Q: The target is arabinose 5-phosphate isomerase GutQ from Pseudomonadota: MRHGLNWRSGGEMTMSTLTTNRTIRDILLSPTDIPAMSARTLVKEALELMSAKRLGLACVIDDDGKLIGLFTDGDLRRLLLKSQKPISALFADDIITHARTEFTSVDRNMDIEEALKLLQDREIFDLPVLDENGRLEGVIHLHPALKELLVK

The starting minibinder is: DDGIRLAVVLIRQLAKQPQVWYWEIAEDFLRALTEFIRERGGRVSEEDRRGARDVARFVERRSEVLARQDSPEAQRTLRLVRAALRDLMAAAG

This is the structural model for those sequences.
Amino acid sequence: MRHGLNWRSGGEMTMSTLTTNRTIRDILLSPTDIPAMSARTLVKEALELMSAKRLGLACVIDDDGKLIGLFTDGDLRRLLLKSQKPISALFADDIITHARTEFTSVDRNMDIEEALKLLQDREIFDLPVLDENGRLEGVIHLHPALKELLVK
Amino acid sequence: DDGIRLAVVLIRQLAKQPQVWYWEIAEDFLRALTEFIRERGGRVSEEDRRGARDVARFVERRSEVLARQDSPEAQRTLRLVRAALRDLMAAAG
């Protein structure tokens, strides 16, 4: 009772807020549900997996599960507009040849609203989620993230 | 209200894409936005209602990209998007 009347404005609300805060871990697409692949995967195979999973990014991982490259629908568009190779030759390239090695990632503790603002600011629909060692934990997609905020 | 503004921006970005699956997501968000406005009624500001109407008009104009696609999936999605746009316009007043 003594400090209970200040709980809302003070310390214990911090723990309650953390318990009730929604982070991207709650809506994370696991690596088995996303287009995750090895560096030796062909571009054609990467596109087929992106289509099968209905996600606009391919996550290239090494044998330790670390994210080493990212290839998006936007990257494909730019590749097709810029390349002088026939499409059949591009499809036969290893995905790592065209994947970006510099990319934005987040961790599983990021707040969902913060993640949505990042997607908005960067004009992207998906973000890889990495652990502290750079291993791919999954992907956050705008669809479940926005639904979580709107439906509630 | 931040939810409405985020939804409006993301719907606009989705409607810039040619892929039918992004339009399916856009349709779902149009419906979610409609329900959000209906549930809150008068608590939704006129500015936010106007934002919802503006994105609806933008999506309507952009939906020609689906109309030009020669596939049953695109045409079905176009019909669903158009229905969602009518509902959103009605809810946004």

A: Every structure and binding outcome here is predicted by computation rather than measured.

Q: Does binding rise after Phe29→Trp in the binder?

A: No, predicted binding falls, so Phe29 stays. From helix 2 it rests against the target's Leu142, His143, Leu146 and Lys147, whereas the tryptophan variant has no reliable placement. The larger ring may not fit that space.

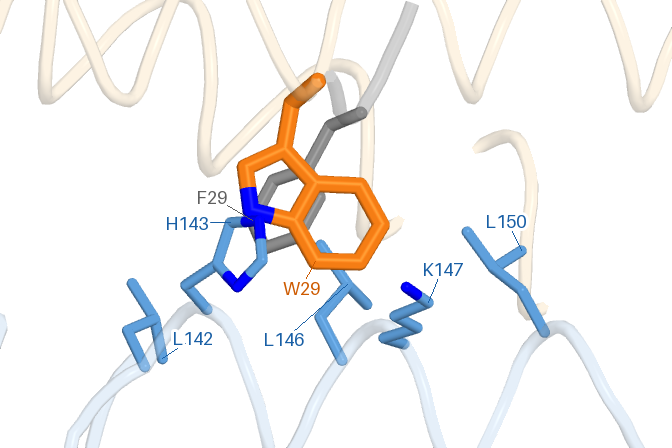
Phe29→Trp, old side chain gray and new orange, with target Leu142, His143, Leu146, Lys147 and Leu150 in blue. Here and below, any dashes link polar atoms that lie close in one sampled model; the text follows the consensus of the predictions, so the two can differ.

Q: Give me a call on Leu10→Ile/Gln19→Glu: keep, cut, or indifferent?

A: Cut; modelled binding worsens. Binder Leu10, on helix 1, meets target Leu142 and Leu146, and loop residue Gln19 grazes target Asp73. The variant's docking is uncertain. Isoleucine's branching could spoil the fit, or glutamate could repel Asp73, but this trial cannot separate them.

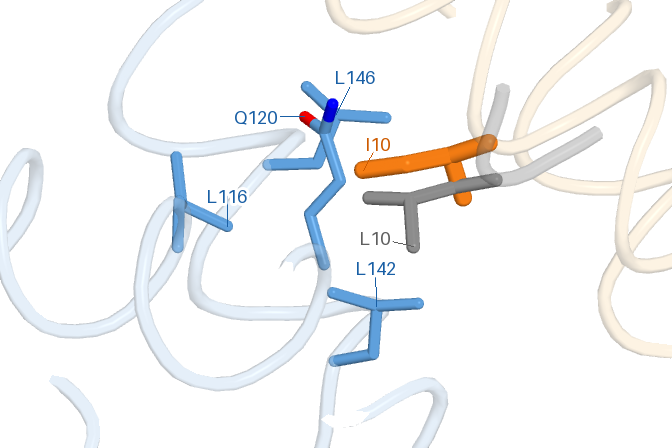
Leu10→Ile with target Leu116, Gln120, Leu142 and Leu146.

Q: Should Gln13→Tyr go into the affinity-maturation round?

A: No; it seems to undermine predicted binding. Gln13, on binder helix 1, hydrogen-bonds to the backbone of target Gln120 and leans on Phe125. Tyrosine yields no dependable complex, perhaps because its rigid ring cannot follow glutamine's path.

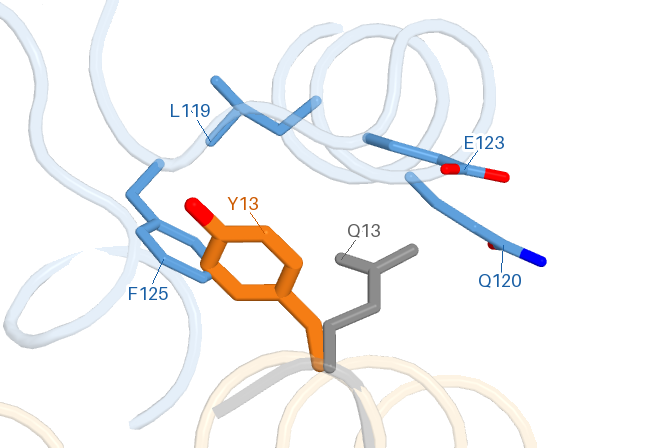
Gln13→Tyr laid onto the earlier pose, with target Leu119, Gln120, Glu123 and Phe125.

Q: Quick check on Glu24→Leu: gain, loss, or wash?

A: A predicted loss, so the start remains the working design. Glu24, on binder helix 2, forms a salt bridge with target Arg54. Leucine has no charge to offer, which may be why the variant docks unconvincingly.

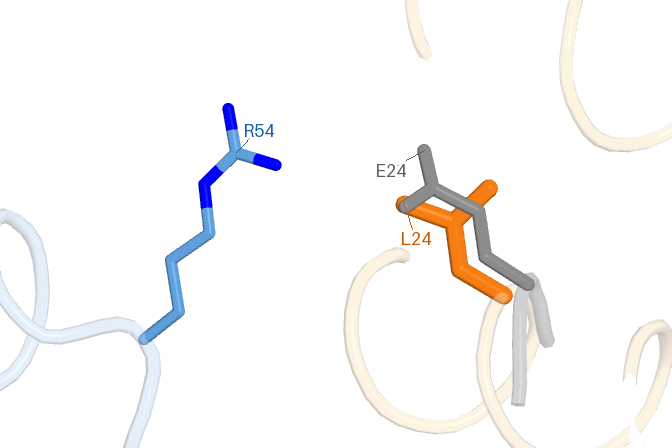
Glu24→Leu with target Arg54.

Q: Does binding rise after Ala7→Leu/Phe36→Leu?

A: Yes, it rises in the prediction, and both enter the working design. On helix 1, Ala7 touches target Leu146 and Leu150, while Leu7 touches only Leu146. On helix 2, Phe36 meets target Leu150, while Leu36 has no consistent partner. These contacts don't explain the gain, and neither mutation can be credited alone.

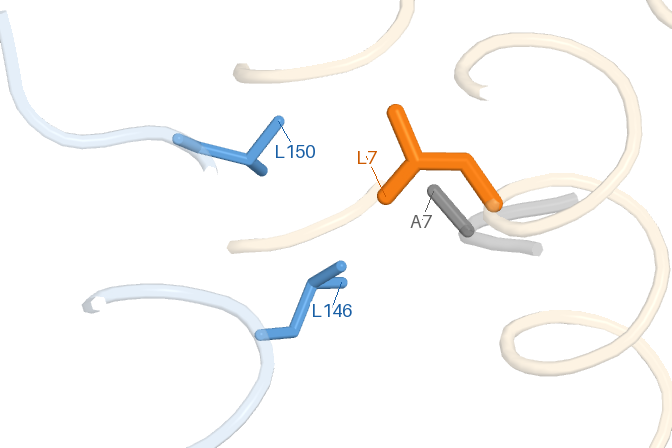
Ala7→Leu with target Leu146 and Leu150.

Q: Keep, cut, or indifferent on Arg43→Tyr?

A: Indifferent; computed binding is about flat, and Arg43 stays. Neither side chain at this binder loop position holds on to the target, which probably explains the tolerance.

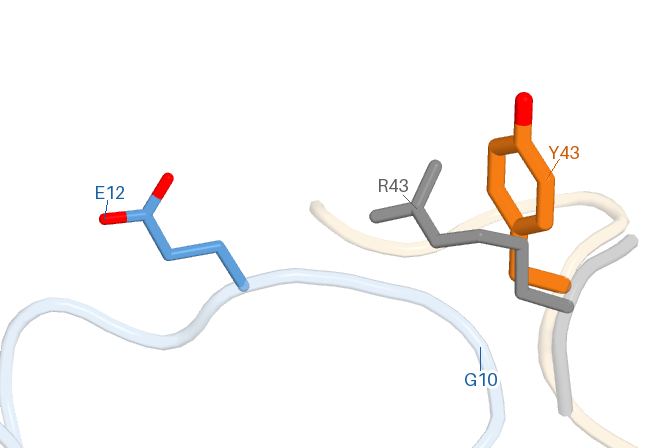
Arg43→Tyr with target Gly10 and Glu12.

Q: Is Leu36→Tyr worth taking forward?

A: No; it is expected to weaken binding greatly. Binder Leu36 makes no lasting target contact, yet with tyrosine the binder cannot be placed reliably. No lost contact accounts for that, though the ring and its hydroxyl may be hard to accommodate.

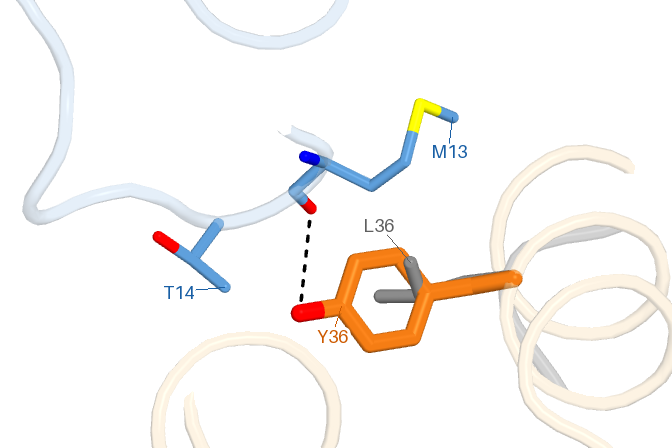
Leu36→Tyr with target Met13 and Thr14.

Q: Gain, loss, or wash for Ala32→Met?

A: A computed gain, and Met32 joins the working design. Ala32, on helix 2, only brushes target Leu150, whereas methionine settles against it. The longer, flexible side chain plausibly fills a hydrophobic gap. Binder Leu6 also picks up target Met15.

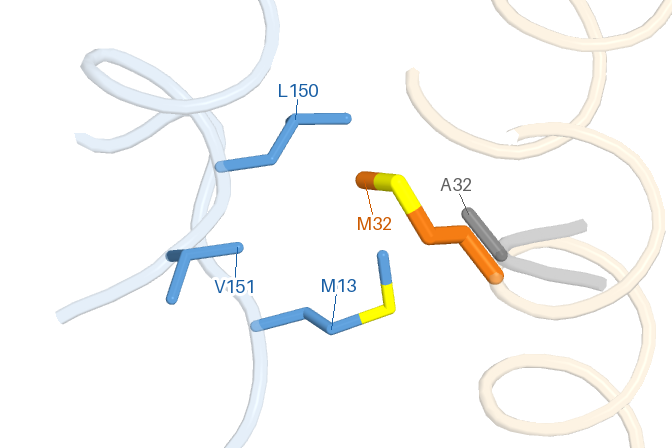
Ala32→Met with target Met13, Leu150 and Val151.

Q: Does Asp1→Gly/Leu14→Gln raise binding?

A: No, predicted binding falls sharply, and both are dropped. Binder Asp1, in a loop, has no regular target partner, but Leu14 on helix 1 nestles against target Phe125 and Leu142. The variant has no trustworthy pose. A polar amide on that hydrophobic patch is the likelier cause, though it isn't tested alone.

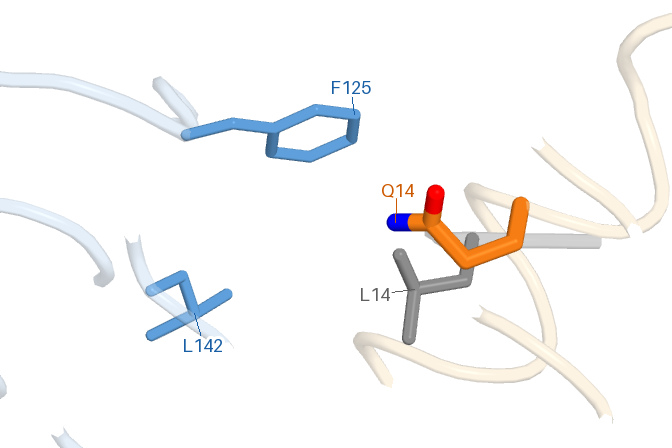
Leu14→Gln with target Phe125 and Leu142.

Q: What is the call on Gln19→Pro/Leu36→Arg?

A: Cut; modelled binding is far worse. In the working design, Gln19 hydrogen-bonds to target Asp73; proline loses that bond, and Arg36 only skims target Leu150. The binder also shifts. Its Trp21 trades target Ser51 for Leu55, its Tyr22 bonds to target Asp73 instead of the Gly56 backbone, its Gln13 bonds to the target's Gln120 backbone, and its Leu6 leaves target Met15. Proline may distort the loop, but either mutation could be responsible.

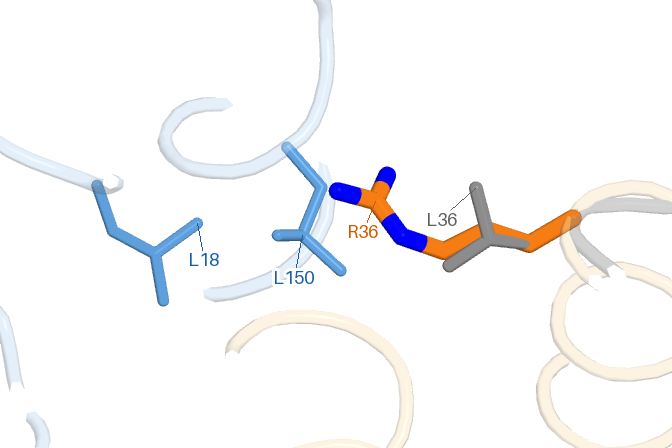
Leu36→Arg with target Leu18 and Leu150, the old binder laid onto the new pose.

Q: Does Asp28→Ser belong in the maturation round?

A: No; it seems to damage predicted binding severely. Asp28, on binder helix 2, hydrogen-bonds to target His143 and forms a salt bridge with Lys147. With serine, no convincing complex emerges. Being shorter and neutral, it probably cannot replace that pairing.

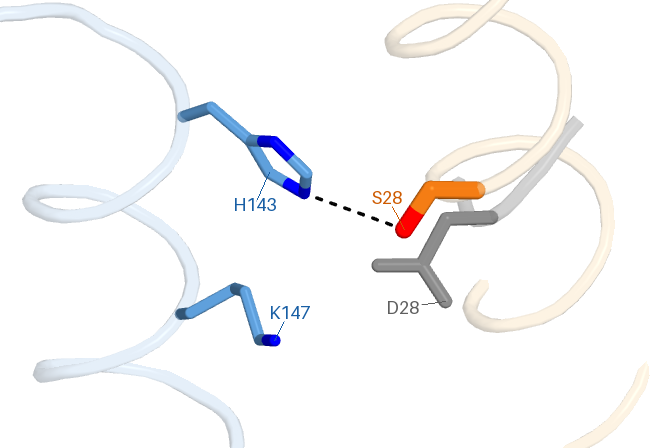
Asp28→Ser with target His143 and Lys147.

Q: Quick check on Leu7→Ala/Arg43→Pro: gain, loss, or wash?

A: A wash in the model, so the working design stands. Binder Leu7 now lies against target Leu150, while alanine just grazes Leu146; position 43 stays disengaged. Binder Gln13 gains a bond to the target's Gln120 backbone, and binder Met32 reaches target Lys147, but Leu6 loses target Met15. Leucine seems dispensable at position 7 in this setting.

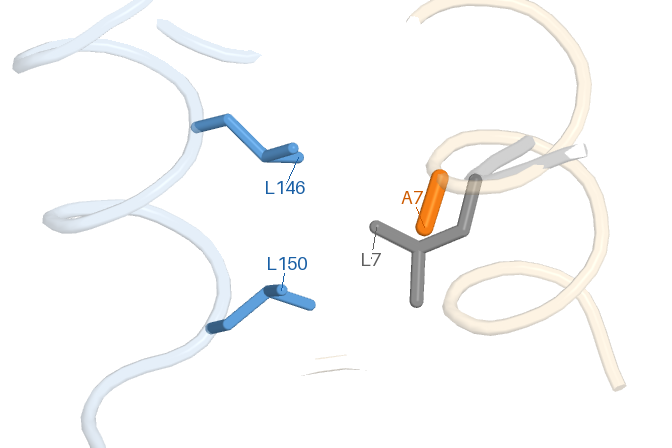
Leu7→Ala with target Leu146 and Leu150.

Q: Does binding go up with Asp2→Ala/Glu24→Asp?

A: No, it is predicted to stay about flat, and neither is kept. Binder loop residue 2 loses its contact with target Leu5. The shorter Asp24 scarcely reaches target Arg54, but the binder's Glu73 forms a salt bridge with that arginine, possibly compensating for the one lost.

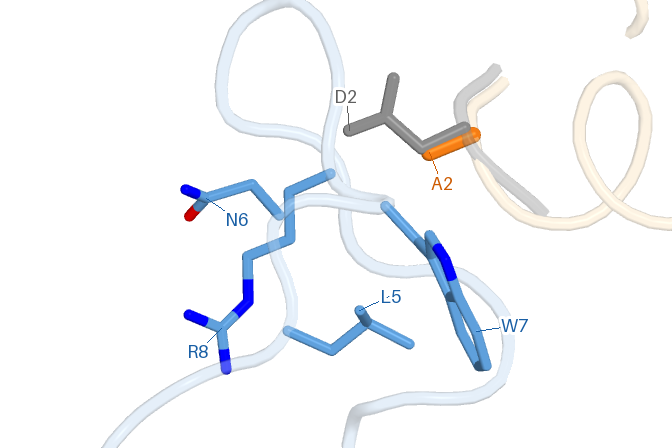
Asp2→Ala with target Leu5, Asn6, Trp7 and Arg8.

Q: Keep, cut, or indifferent on Glu24→Trp?

A: Cut; computed binding worsens. Tryptophan lies against target Arg54, but the salt bridge is gone. Together with the leucine trial, this suggests that Arg54 is better served by an opposite charge than by nonpolar surface.

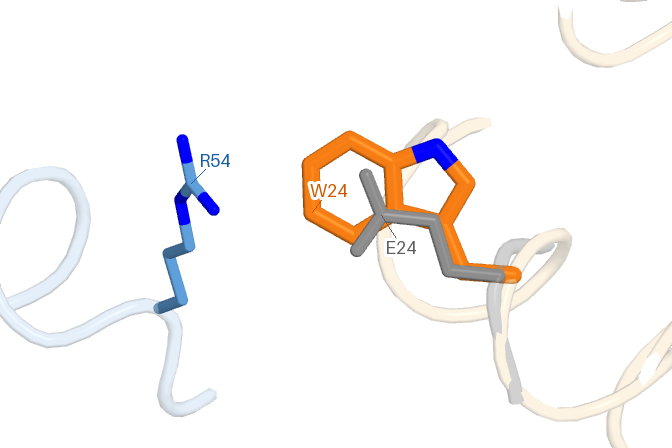
Glu24→Trp with target Arg54.

Q: Should Gln13→Lys go forward?

A: No; expected binding drops steeply. In the working design, Gln13 sits against target Glu123 and Phe125. Lysine instead hydrogen-bonds to the target's Gln120 backbone, and the binder moves: its Met32 gains target Lys147, while its Leu14 and Leu6 lose target Leu142 and Met15, respectively. The new bond apparently cannot repay the disturbed packing.

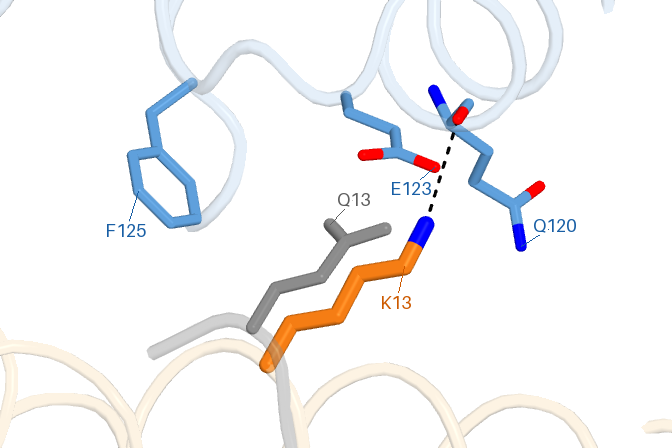
Gln13→Lys with target Gln120, Glu123 and Phe125.

Q: Is Leu10→Phe a gain, a loss, or a wash?

A: A large predicted gain, and Phe10 enters the working design. Leucine touches target Leu142 and Leu146; phenylalanine keeps Leu142, gives up Leu146 and reaches Leu116, Leu119 and Gln120. The ring seems to fill a largely hydrophobic space between target helices. Binder Met32 also gains target Lys147, while Leu6 lets go of target Met15.

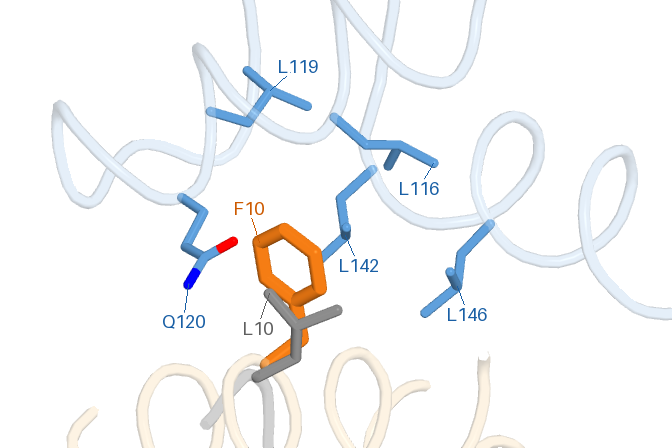
Leu10→Phe with target Leu116, Leu119, Gln120, Leu142 and Leu146.

Q: Does binding rise after Phe29→Leu?

A: No, modelled binding holds roughly level, and Phe29 stays. Its ring meets target Leu142, His143 and Leu146, while leucine retains only Leu146. Binder Leu14 also loses target Leu142. However, binder Asp28 and Met32 close up against target His143 and Leu146, respectively, which may offset the smaller side chain.

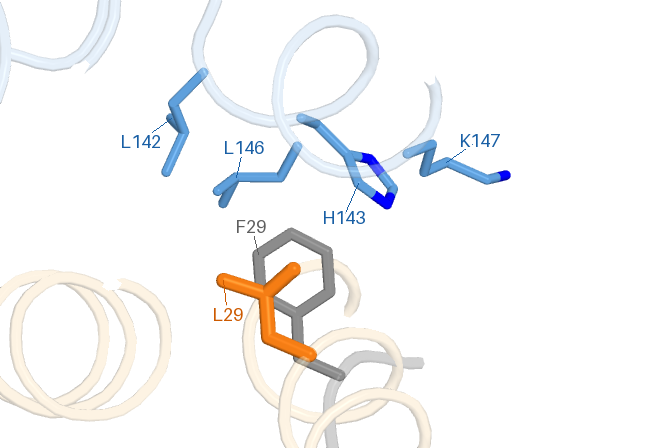
Phe29→Leu with target Leu142, His143, Leu146 and Lys147.

Q: What is the call on Leu36→Lys?

A: Indifferent; predicted binding hardly moves, and Leu36 stays. Leucine has no persistent target contact and lysine only glances off target Leu150, so little seems to be exchanged. Positive charge here is therefore unlikely to be the whole explanation for the Gln19→Pro/Leu36→Arg result.

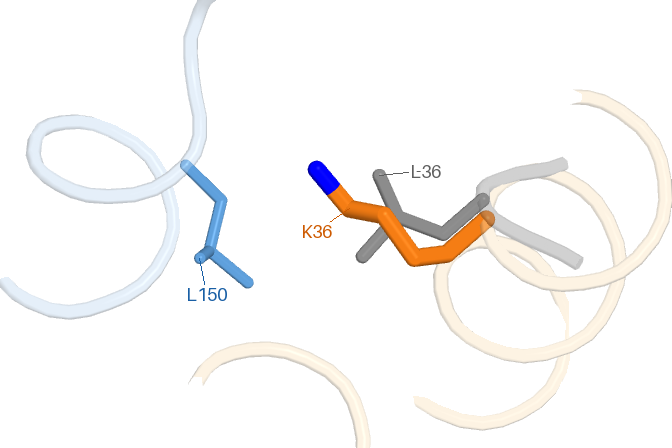
Leu36→Lys with target Leu150.

Q: Which design comes out best overall?

A: The one carrying Ala7→Leu/Leu10→Phe/Ala32→Met/Phe36→Leu. It is predicted to bind far better than the start, with a confidently modelled interface. Its sequence is: DDGIRLLVVFIRQLAKQPQVWYWEIAEDFLRMLTELIRERGGRVSEEDRRGARDVARFVERRSEVLARQDSPEAQRTLRLVRAALRDLMAAAG

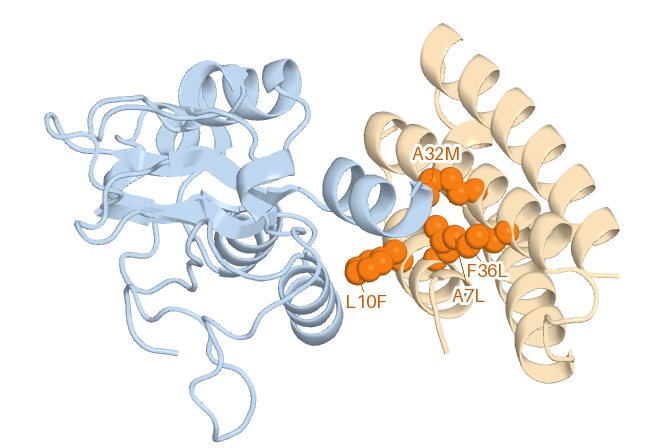
The whole final complex, target pale blue and binder pale orange, with side chains that differ from the start as orange spheres.

Q: What does this target want from a binder?

A: The predictions favor a hydrophobic center with polar anchors around it. On binder helix 1, that means phenylalanine at 10, spanning target Leu116, Leu119, Gln120 and Leu142, with leucine at 14 and glutamine at 13 against target Phe125. On helix 2, it means phenylalanine or leucine at 29 against target Leu146, and methionine at 32 reaching target Lys147 and Leu150.

For anchors, they favor binder Asp28 paired with target His143 and Lys147, and an acidic residue such as Glu24 facing target Arg54. The best design also keeps Gln19 bonded to target Asp73. Its Trp21, Tyr22 and Ile25 contact the target too, but no trial varies them.

Binder positions 7 and 43 look more forgiving, and 36 accepts leucine or lysine. The predictions argue against tryptophan at 29, tyrosine at 36, tyrosine or lysine at 13, serine at 28, and hydrophobic residues at 24. Isoleucine at 10, glutamine at 14, glutamate or proline at 19, and arginine at 36 are suspect as well, though each is judged only alongside another mutation.